The target was an ArsR family transcriptional regulator from Bacillales, possibly a single domain of it.

Target sequence: MDNDIKQAIGIFKALGEENRMKITKILVTENNLCCTEISRELESIAGSTLSHHLKILTECGILSTYKDGTYKYYQVDHELLKRFAPFVLE

Starting antibody Fv, numbered sequentially along each chain: VH: QVQLVQSGAEVKKPGASVKVSCKASGYNFLIYQMHWVRQAPGQGLEWMGETVPSDGYTTYNEKFKGKATMTRDTSTSTAYMELSSLRSEDTAVYYCTIRTAREKALEYWGQGTLVTVSS VL: DIVMTQTPLSLSVTPGQPASISCRSSQSLVDRFGEIYLEWYLQKPGQSPKLLIYKVSNRASGVPDRFSGSGSGTGFTLKISRVEAEDVGVYYCFQYKDQKGTFGGGTKLEIK

The two are predicted to dock like this:
Amino acid sequence: MDNDIKQAIGIFKALGEENRMKITKILVTENNLCCTEISRELESIAGSTLSHHLKILTECGILSTYKDGTYKYYQVDHELLKRFAPFVLE
Amino acid sequence: QVQLVQSGAEVKKPGASVKVSCKASGYNFLIYQMHWVRQAPGQGLEWMGETVPSDGYTTYNEKFKGKATMTRDTSTSTAYMELSSLRSEDTAVYYCTIRTAREKALEYWGQGTLVTVSS
Amino acid sequence: DIVMTQTPLSLSVTPGQPASISCRSSQSLVDRFGEIYLEWYLQKPGQSPKLLIYKVSNRASGVPDRFSGSGSGTGFTLKISRVEAEDVGVYYCFQYKDQKGTFGGGTKLEIK
Repeated sequence: MDNDIKQAIGIFKALGEENRMKITKILVTENNLCCTEISRELESIAGSTLSHHLKILTECGILSTYKDGTYKYYQVDHELLKRFAPFVLE
Repeated sequence: QVQLVQSGAEVKKPGASVKVSCKASGYNFLIYQMHWVRQAPGQGLEWMGETVPSDGYTTYNEKFKGKATMTRDTSTSTAYMELSSLRSEDTAVYYCTIRTAREKALEYWGQGTLVTVSS
Repeated sequence: DIVMTQTPLSLSVTPGQPASISCRSSQSLVDRFGEIYLEWYLQKPGQSPKLLIYKVSNRASGVPDRFSGSGSGTGFTLKISRVEAEDVGVYYCFQYKDQKGTFGGGTKLEIK
């Protein structure tokens, strides 16, 4: 299977869930957010469920994480989204 | 500790181009978005746009699309802003500044680079 | 684009007296998280701008407590309770809603 097709499948699986799509769109709009900031847009979502979604998005490369002090921040990879899911950048 | 050092003043002819550099130190270059701000002589501040250093994604103020090109080199922790097809109204001081994630504000500024466009 | 309108354009103040600078936006600055990214900057003569206030009312590090910010929605105010000679310069408001920034036109503060 072509490498780009394998990567695309992983990205589509990650984005194929309503909360992960919302998280990704939130970060496209306001990049560099911590968990607390992300969770405001998600209805009654448990912290462990949010961590699970962030892990999936990070493992497939849609998100990168960075520390600033005691807080962990997330950023989208805009070039990856432009390549595989450009409608998310709209 | 955090420091943004810009390249020196430039004098250019109309129609030329100029590339201003902004070297960052004292923090992880990938974390904070790099912004560029213009100030024409005797005028106010104008936001030109921003670059996400980790992937190079750039958002331009519509006024500067096609005029400005913002890039970066992560291996040297340096941001760049290039102006093409220079005109006399492009004469200004150009600042780089970073938007910190915690305060989410333009906390650290470069010293500014004067670009003068004259015939 | 969000337009930021500052008033007054200039202000001449006797040392020790209060000063007040207003900034209005063409639309609400409340983002989808309920946050307002409205900032105030001072540019002293011959210097780069310096952050005074972030998120409407928070003083940046090293900023004296005579500076305070307030406001909501579309109207914002920077107050200096007792103006000092070192406060001379041009004050700018700045909004950063949806990762697109706009500066106000500036307010020049002078000492009488």

All structures and binding effects described here were predicted by computation, not measured.

Relative to the starting design, heavy K104L greatly weakened the predicted association with the target. In CDR-H3, the lysine had formed a salt bridge with target E37 and a hydrogen bond to the backbone of target N32. Leucine's side chain could supply neither, which probably explained why no reliable complex was modelled.

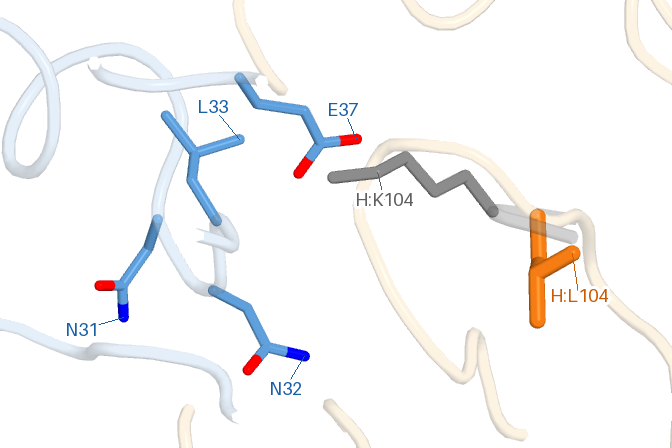
Heavy K104L overlaid on the earlier pose near target N32 and E37, with the old side chain gray, the new one orange and target residues blue. Throughout, dashed lines are the polar contacts of just the one model drawn; some don't hold up in repeat predictions, and the text doesn't count them.

The modelled interaction of the heavy I31A and D55T design lost much strength against the current lead. In CDR-H1, I31 had rested against target Y66 and hydrogen-bonded through its backbone to target Q75, while D55 in CDR-H2 had bonded to both the side chain and backbone of target H78. The swaps trimmed a hydrophobic group and removed a carboxylate, but the resulting pose was uncertain and their effects could not be separated.

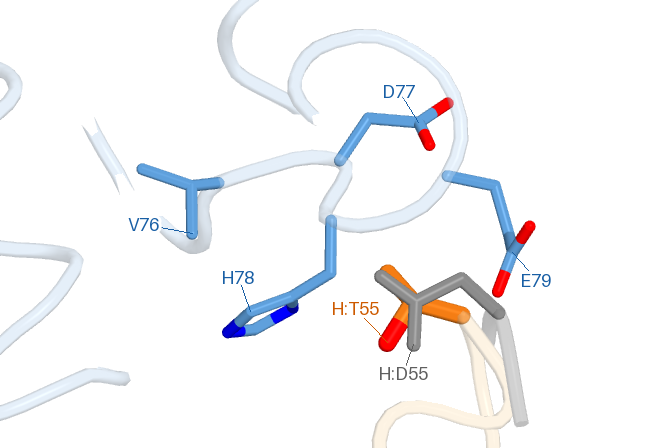
Heavy D55T overlaid on the earlier pose near target D77 and H78.

In terms of predicted binding, heavy K104W was a large step backward from the current lead. No dependable pose emerged. Tryptophan offered bulk and a hydrogen-bond donor, but no charge to pair with target E37. Together with the leucine result, this suggested a need for lysine's flexible, positive side chain.

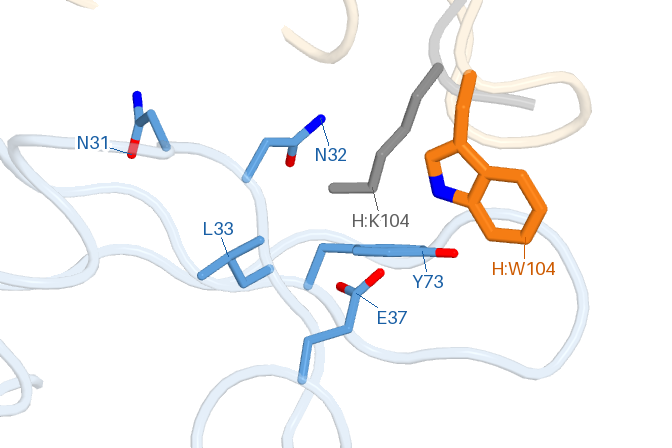
Heavy K104W overlaid on the earlier pose near target N32, E37 and Y73.

The binder was next altered by light F33D, and its computed grip was loosened considerably. This CDR-L1 phenylalanine had lain against target I26, E30 and E41. Aspartate removed the ring and would have brought negative charge toward two glutamates, either of which might have accounted for the unresolved pose.

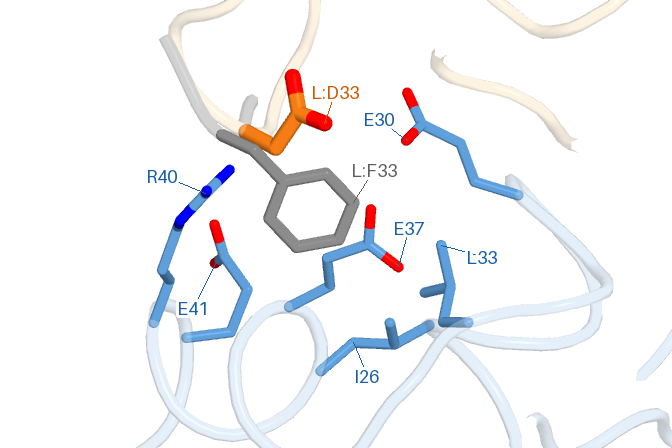
Light F33D overlaid on the earlier pose near target I26, E30 and E41.

Heavy Y32I, when placed in the current lead, seemed strongly unfavorable to predicted binding. The CDR-H1 tyrosine had both leaned on target D68 and hydrogen-bonded to it. Isoleucine lacked the ring and the hydroxyl that presumably suited this acidic partner, and the complex could not be modelled with confidence.

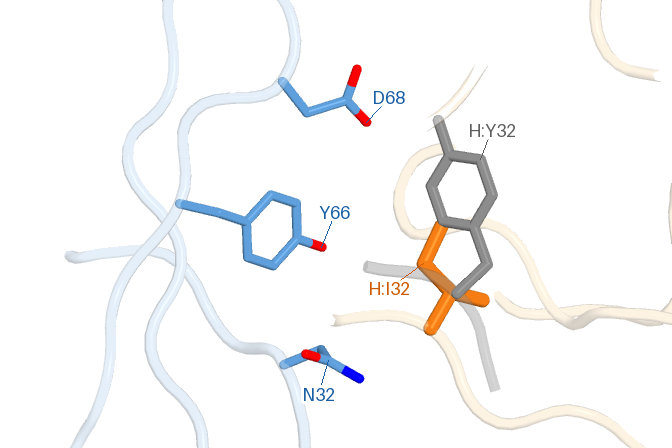
Heavy Y32I near target Y66 and D68.

Compared with the current lead, heavy Y32S with light F33H sharply weakened the modelled association. Serine kept a hydroxyl but was probably too short to reach target D68, and histidine offered a smaller, more polar ring to target I26, E30 and E41. With no trustworthy pose and two simultaneous swaps, neither could be singled out.

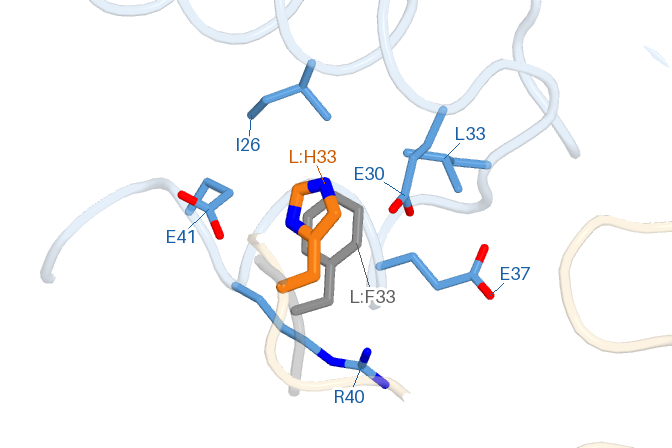
Light F33H overlaid on the earlier pose near target I26, E30 and E41.

The predicted interaction of the light D31L design gained substantial strength over the current lead. The CDR-L1 aspartate had sat close to the similarly charged target E30, whereas leucine only grazed it. Relief of repulsion was therefore a likelier cause than new packing, especially as light F33 also lost its contact with target I26. This design became the current lead.

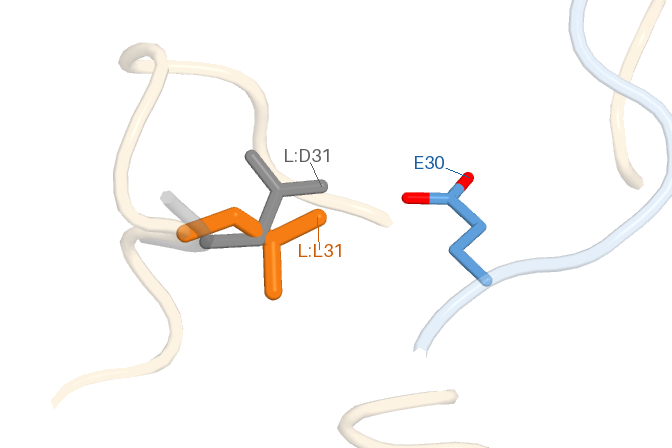
Light D31L beside target E30.

For computed binding, heavy A101E was a major setback from the current lead. The small CDR-H3 alanine had nestled against target Y73. With glutamate, the antibody adopted a different pose, in which the new residue bonded to target S48 and pressed against the negatively charged target E17. The original site apparently could not accommodate the longer, acidic side chain.

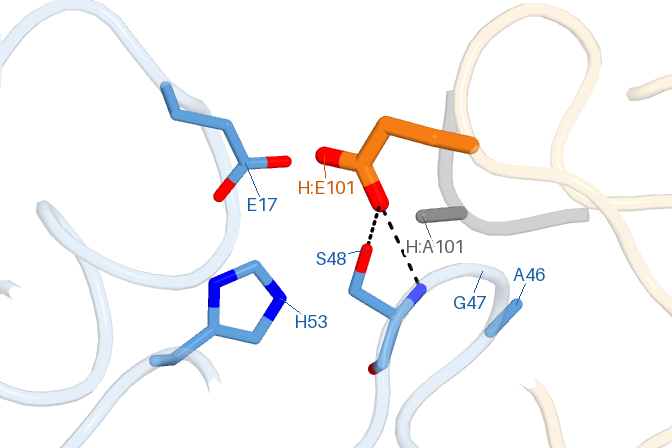
Heavy A101E near target E17 and S48, with the old binder overlaid on the new pose.

Heavy S54F and R102I were introduced together, and the predicted grip became far looser. In CDR-H2, S54 had hydrogen-bonded to target Q75, while R102 in CDR-H3 had only brushed target Y73. Losing the serine hydroxyl was a plausible cost, but the arginine's charge was also gone, and no convincing pose was available to distinguish the two.

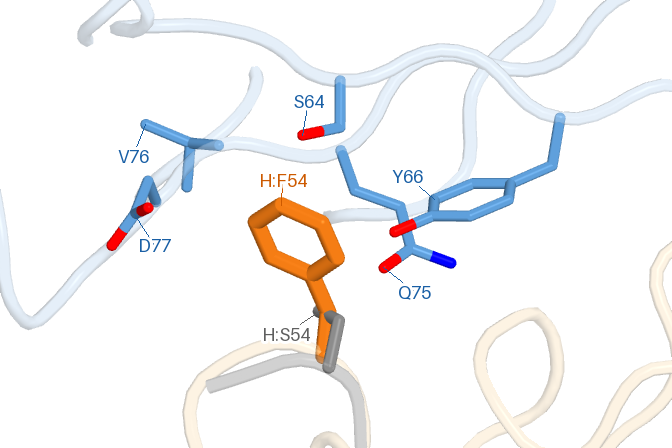
Heavy S54F overlaid on the earlier pose near target Y66 and Q75.

In the current lead, heavy D55L appeared highly detrimental to modelled binding. It removed a negative charge close to target D77, but also the carboxylate that engaged target H78, and the pose became unreliable. Unlike light D31, this aspartate seemed to make hydrogen bonds worth more than the repulsion it incurred.

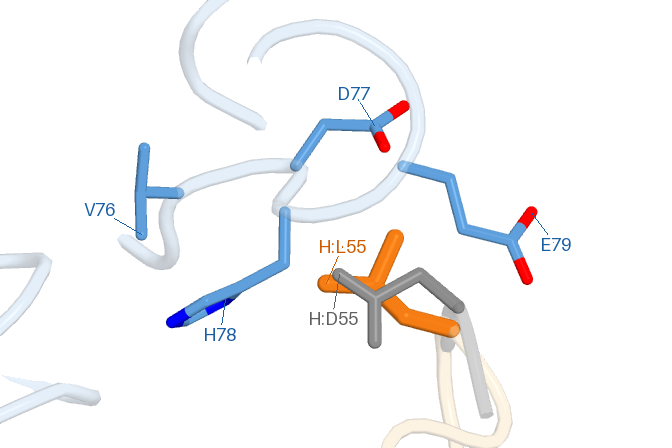
Heavy D55L near target D77 and H78.

Relative to the current lead, heavy I31P with D55Y severely weakened the predicted association. In that lead, I31 touched target Y66 and D68 and made backbone hydrogen bonds to target N32 and Q75. Proline might have distorted this backbone, while tyrosine again removed the carboxylate facing target H78. No pose was well supported, and either swap could have been responsible.

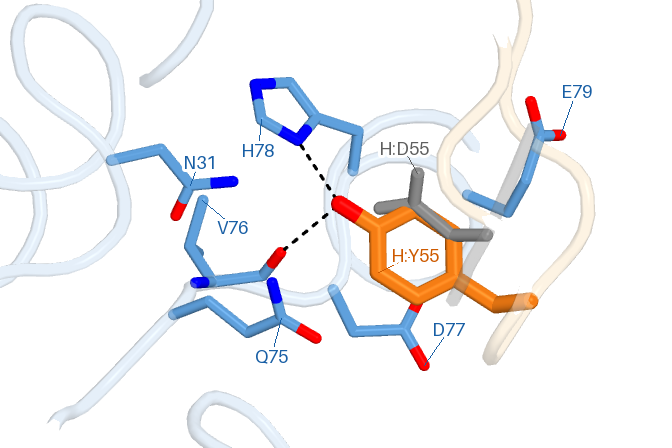
Heavy D55Y overlaid on the earlier pose near target D77 and H78.

The computed interaction of the heavy I31F design lost strength against the current lead. Phenylalanine retained the backbone bonds to target N32 and Q75 and the packing with target Y66 and D68. The contacts thus did not explain the decline, although isoleucine's branched shape may have fitted better.

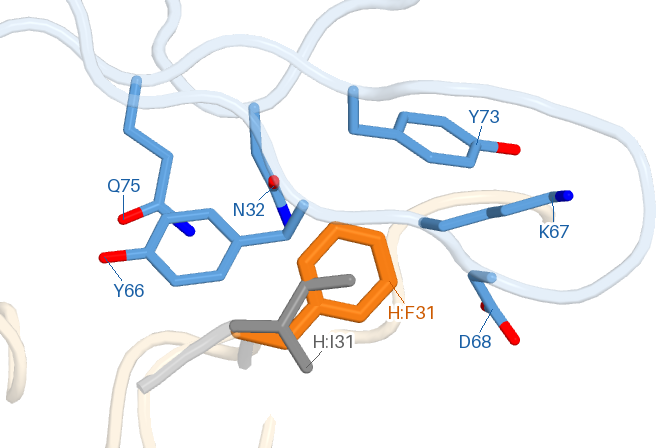
Heavy I31F near target N32, Y66, D68 and Q75.

In terms of predicted binding, light E35D was neither a clear gain nor a clear loss. The shorter acid preserved this CDR-L1 position's salt bridge with target R40, suggesting some tolerance for side-chain length. The current lead kept its glutamate.

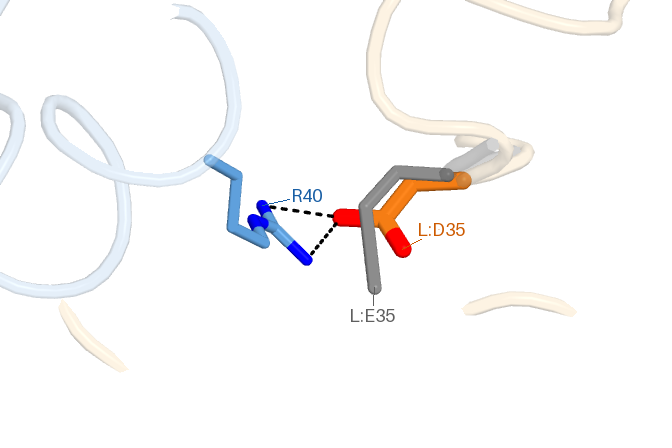
Light E35D beside target R40.

The binder was then altered by heavy A101F, which loosened its modelled grip markedly. Where alanine had touched target Y73, the ring also reached target N32 and D68. Heavy Q33 gained a hydrogen bond to target N32, but heavy L30 lost its backbone bond to target Q75. As with glutamate, the larger residue probably disturbed a close fit, despite its additional contacts.

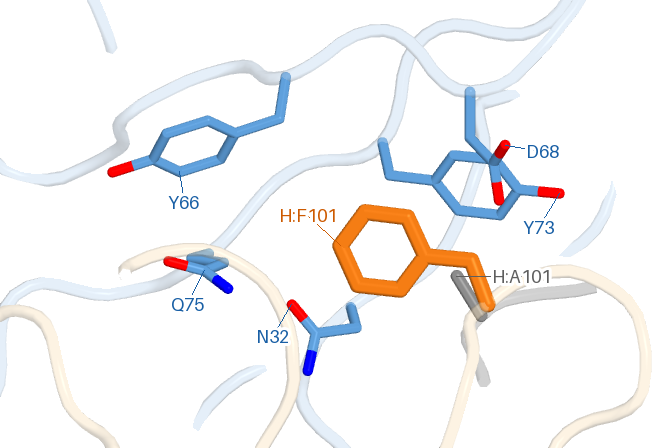
Heavy A101F near target N32, D68 and Y73.

Heavy L30D with light Q99N seemed unfavorable to predicted binding when placed in the current lead. In CDR-H1, L30 had lain against target Y66 and bonded through its backbone to target Q75, whereas aspartate merely skimmed Q75. In CDR-L3, asparagine traded packing on target T29 for a bond to the backbone of target V28. Heavy Q33 gained a bond to target N32, but heavy Y32 lost its packing on target D68, and light Y37 its bond to target E30. These losses perhaps outweighed the gains, though neither swap was tested alone.

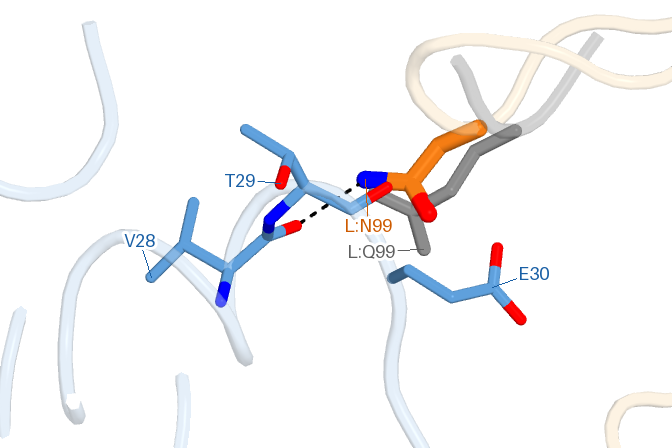
Light Q99N near target V28, T29 and E30.

Compared with the current lead, heavy E103R with light Q99R strengthened the predicted association. Heavy position 103 in CDR-H3 made no persistent target contact before or after. Light R99 exchanged glutamine's packing on target T29 for contact with target N31 and hydrogen bonds to target H78 and the backbones of target L27 and V28. Heavy Q33 and A101 also gained contacts with target N32. Arginine's reach and multiple donors probably suited the backbone carbonyls at this helix end, but the charge reversal at heavy 103 might also have helped near so many acidic residues. Both swaps were kept.

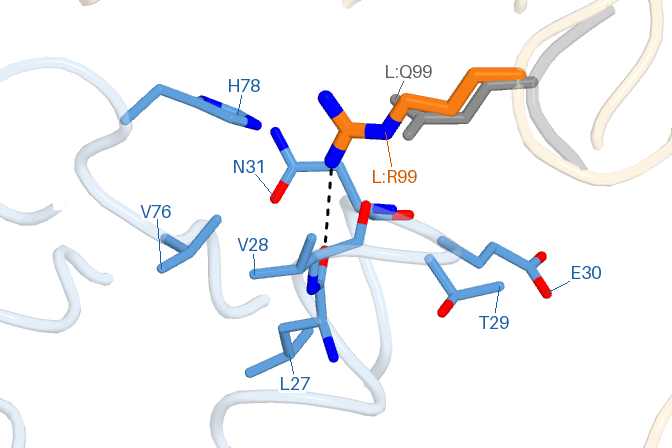
Light Q99R near target L27, V28, N31 and H78.

This design was the best overall, combining light D31L, light Q99R and heavy E103R. It had a confidently modelled interface and was predicted to bind far better than the starting antibody.

Final sequence: VH: QVQLVQSGAEVKKPGASVKVSCKASGYNFLIYQMHWVRQAPGQGLEWMGETVPSDGYTTYNEKFKGKATMTRDTSTSTAYMELSSLRSEDTAVYYCTIRTARRKALEYWGQGTLVTVSS VL: DIVMTQTPLSLSVTPGQPASISCRSSQSLVLRFGEIYLEWYLQKPGQSPKLLIYKVSNRASGVPDRFSGSGSGTGFTLKISRVEAEDVGVYYCFQYKDRKGTFGGGTKLEIK

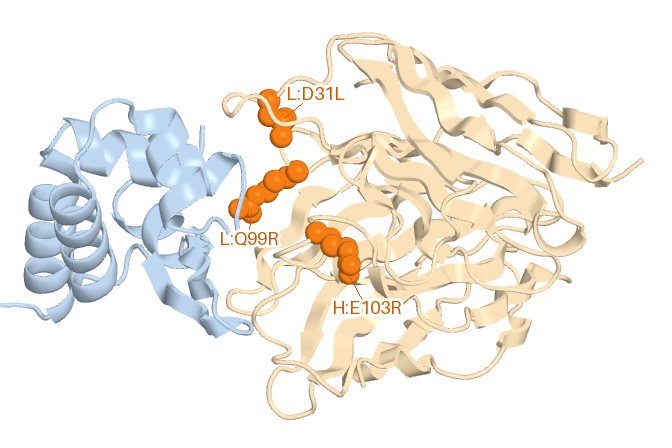
The final complex, with the target pale blue, the binder pale orange and the side chains that differed from the start as orange spheres.

On the heavy chain, the predictions favored a positive K104 against target E37, an aromatic hydrogen-bond donor at Y32 against target D68, a carboxylate at D55 against target H78, a branched hydrophobe at I31 against target Y66, and a small residue at A101 against target Y73. Paired swaps gave more tentative support to hydrophobic L30 and small, polar S54 near target Y66 and Q75.

On the light chain, they favored an uncharged residue at 31 beside target E30, a hydrophobic ring at 33, and either acid at 35 opposite target R40. A long hydrogen-bond donor at 99 was favored in combination with heavy R103. The predictions argued against acids facing target E30 and E41, extra bulk at heavy 101, and hydrophobic replacements for residues whose side chains already formed salt bridges or hydrogen bonds.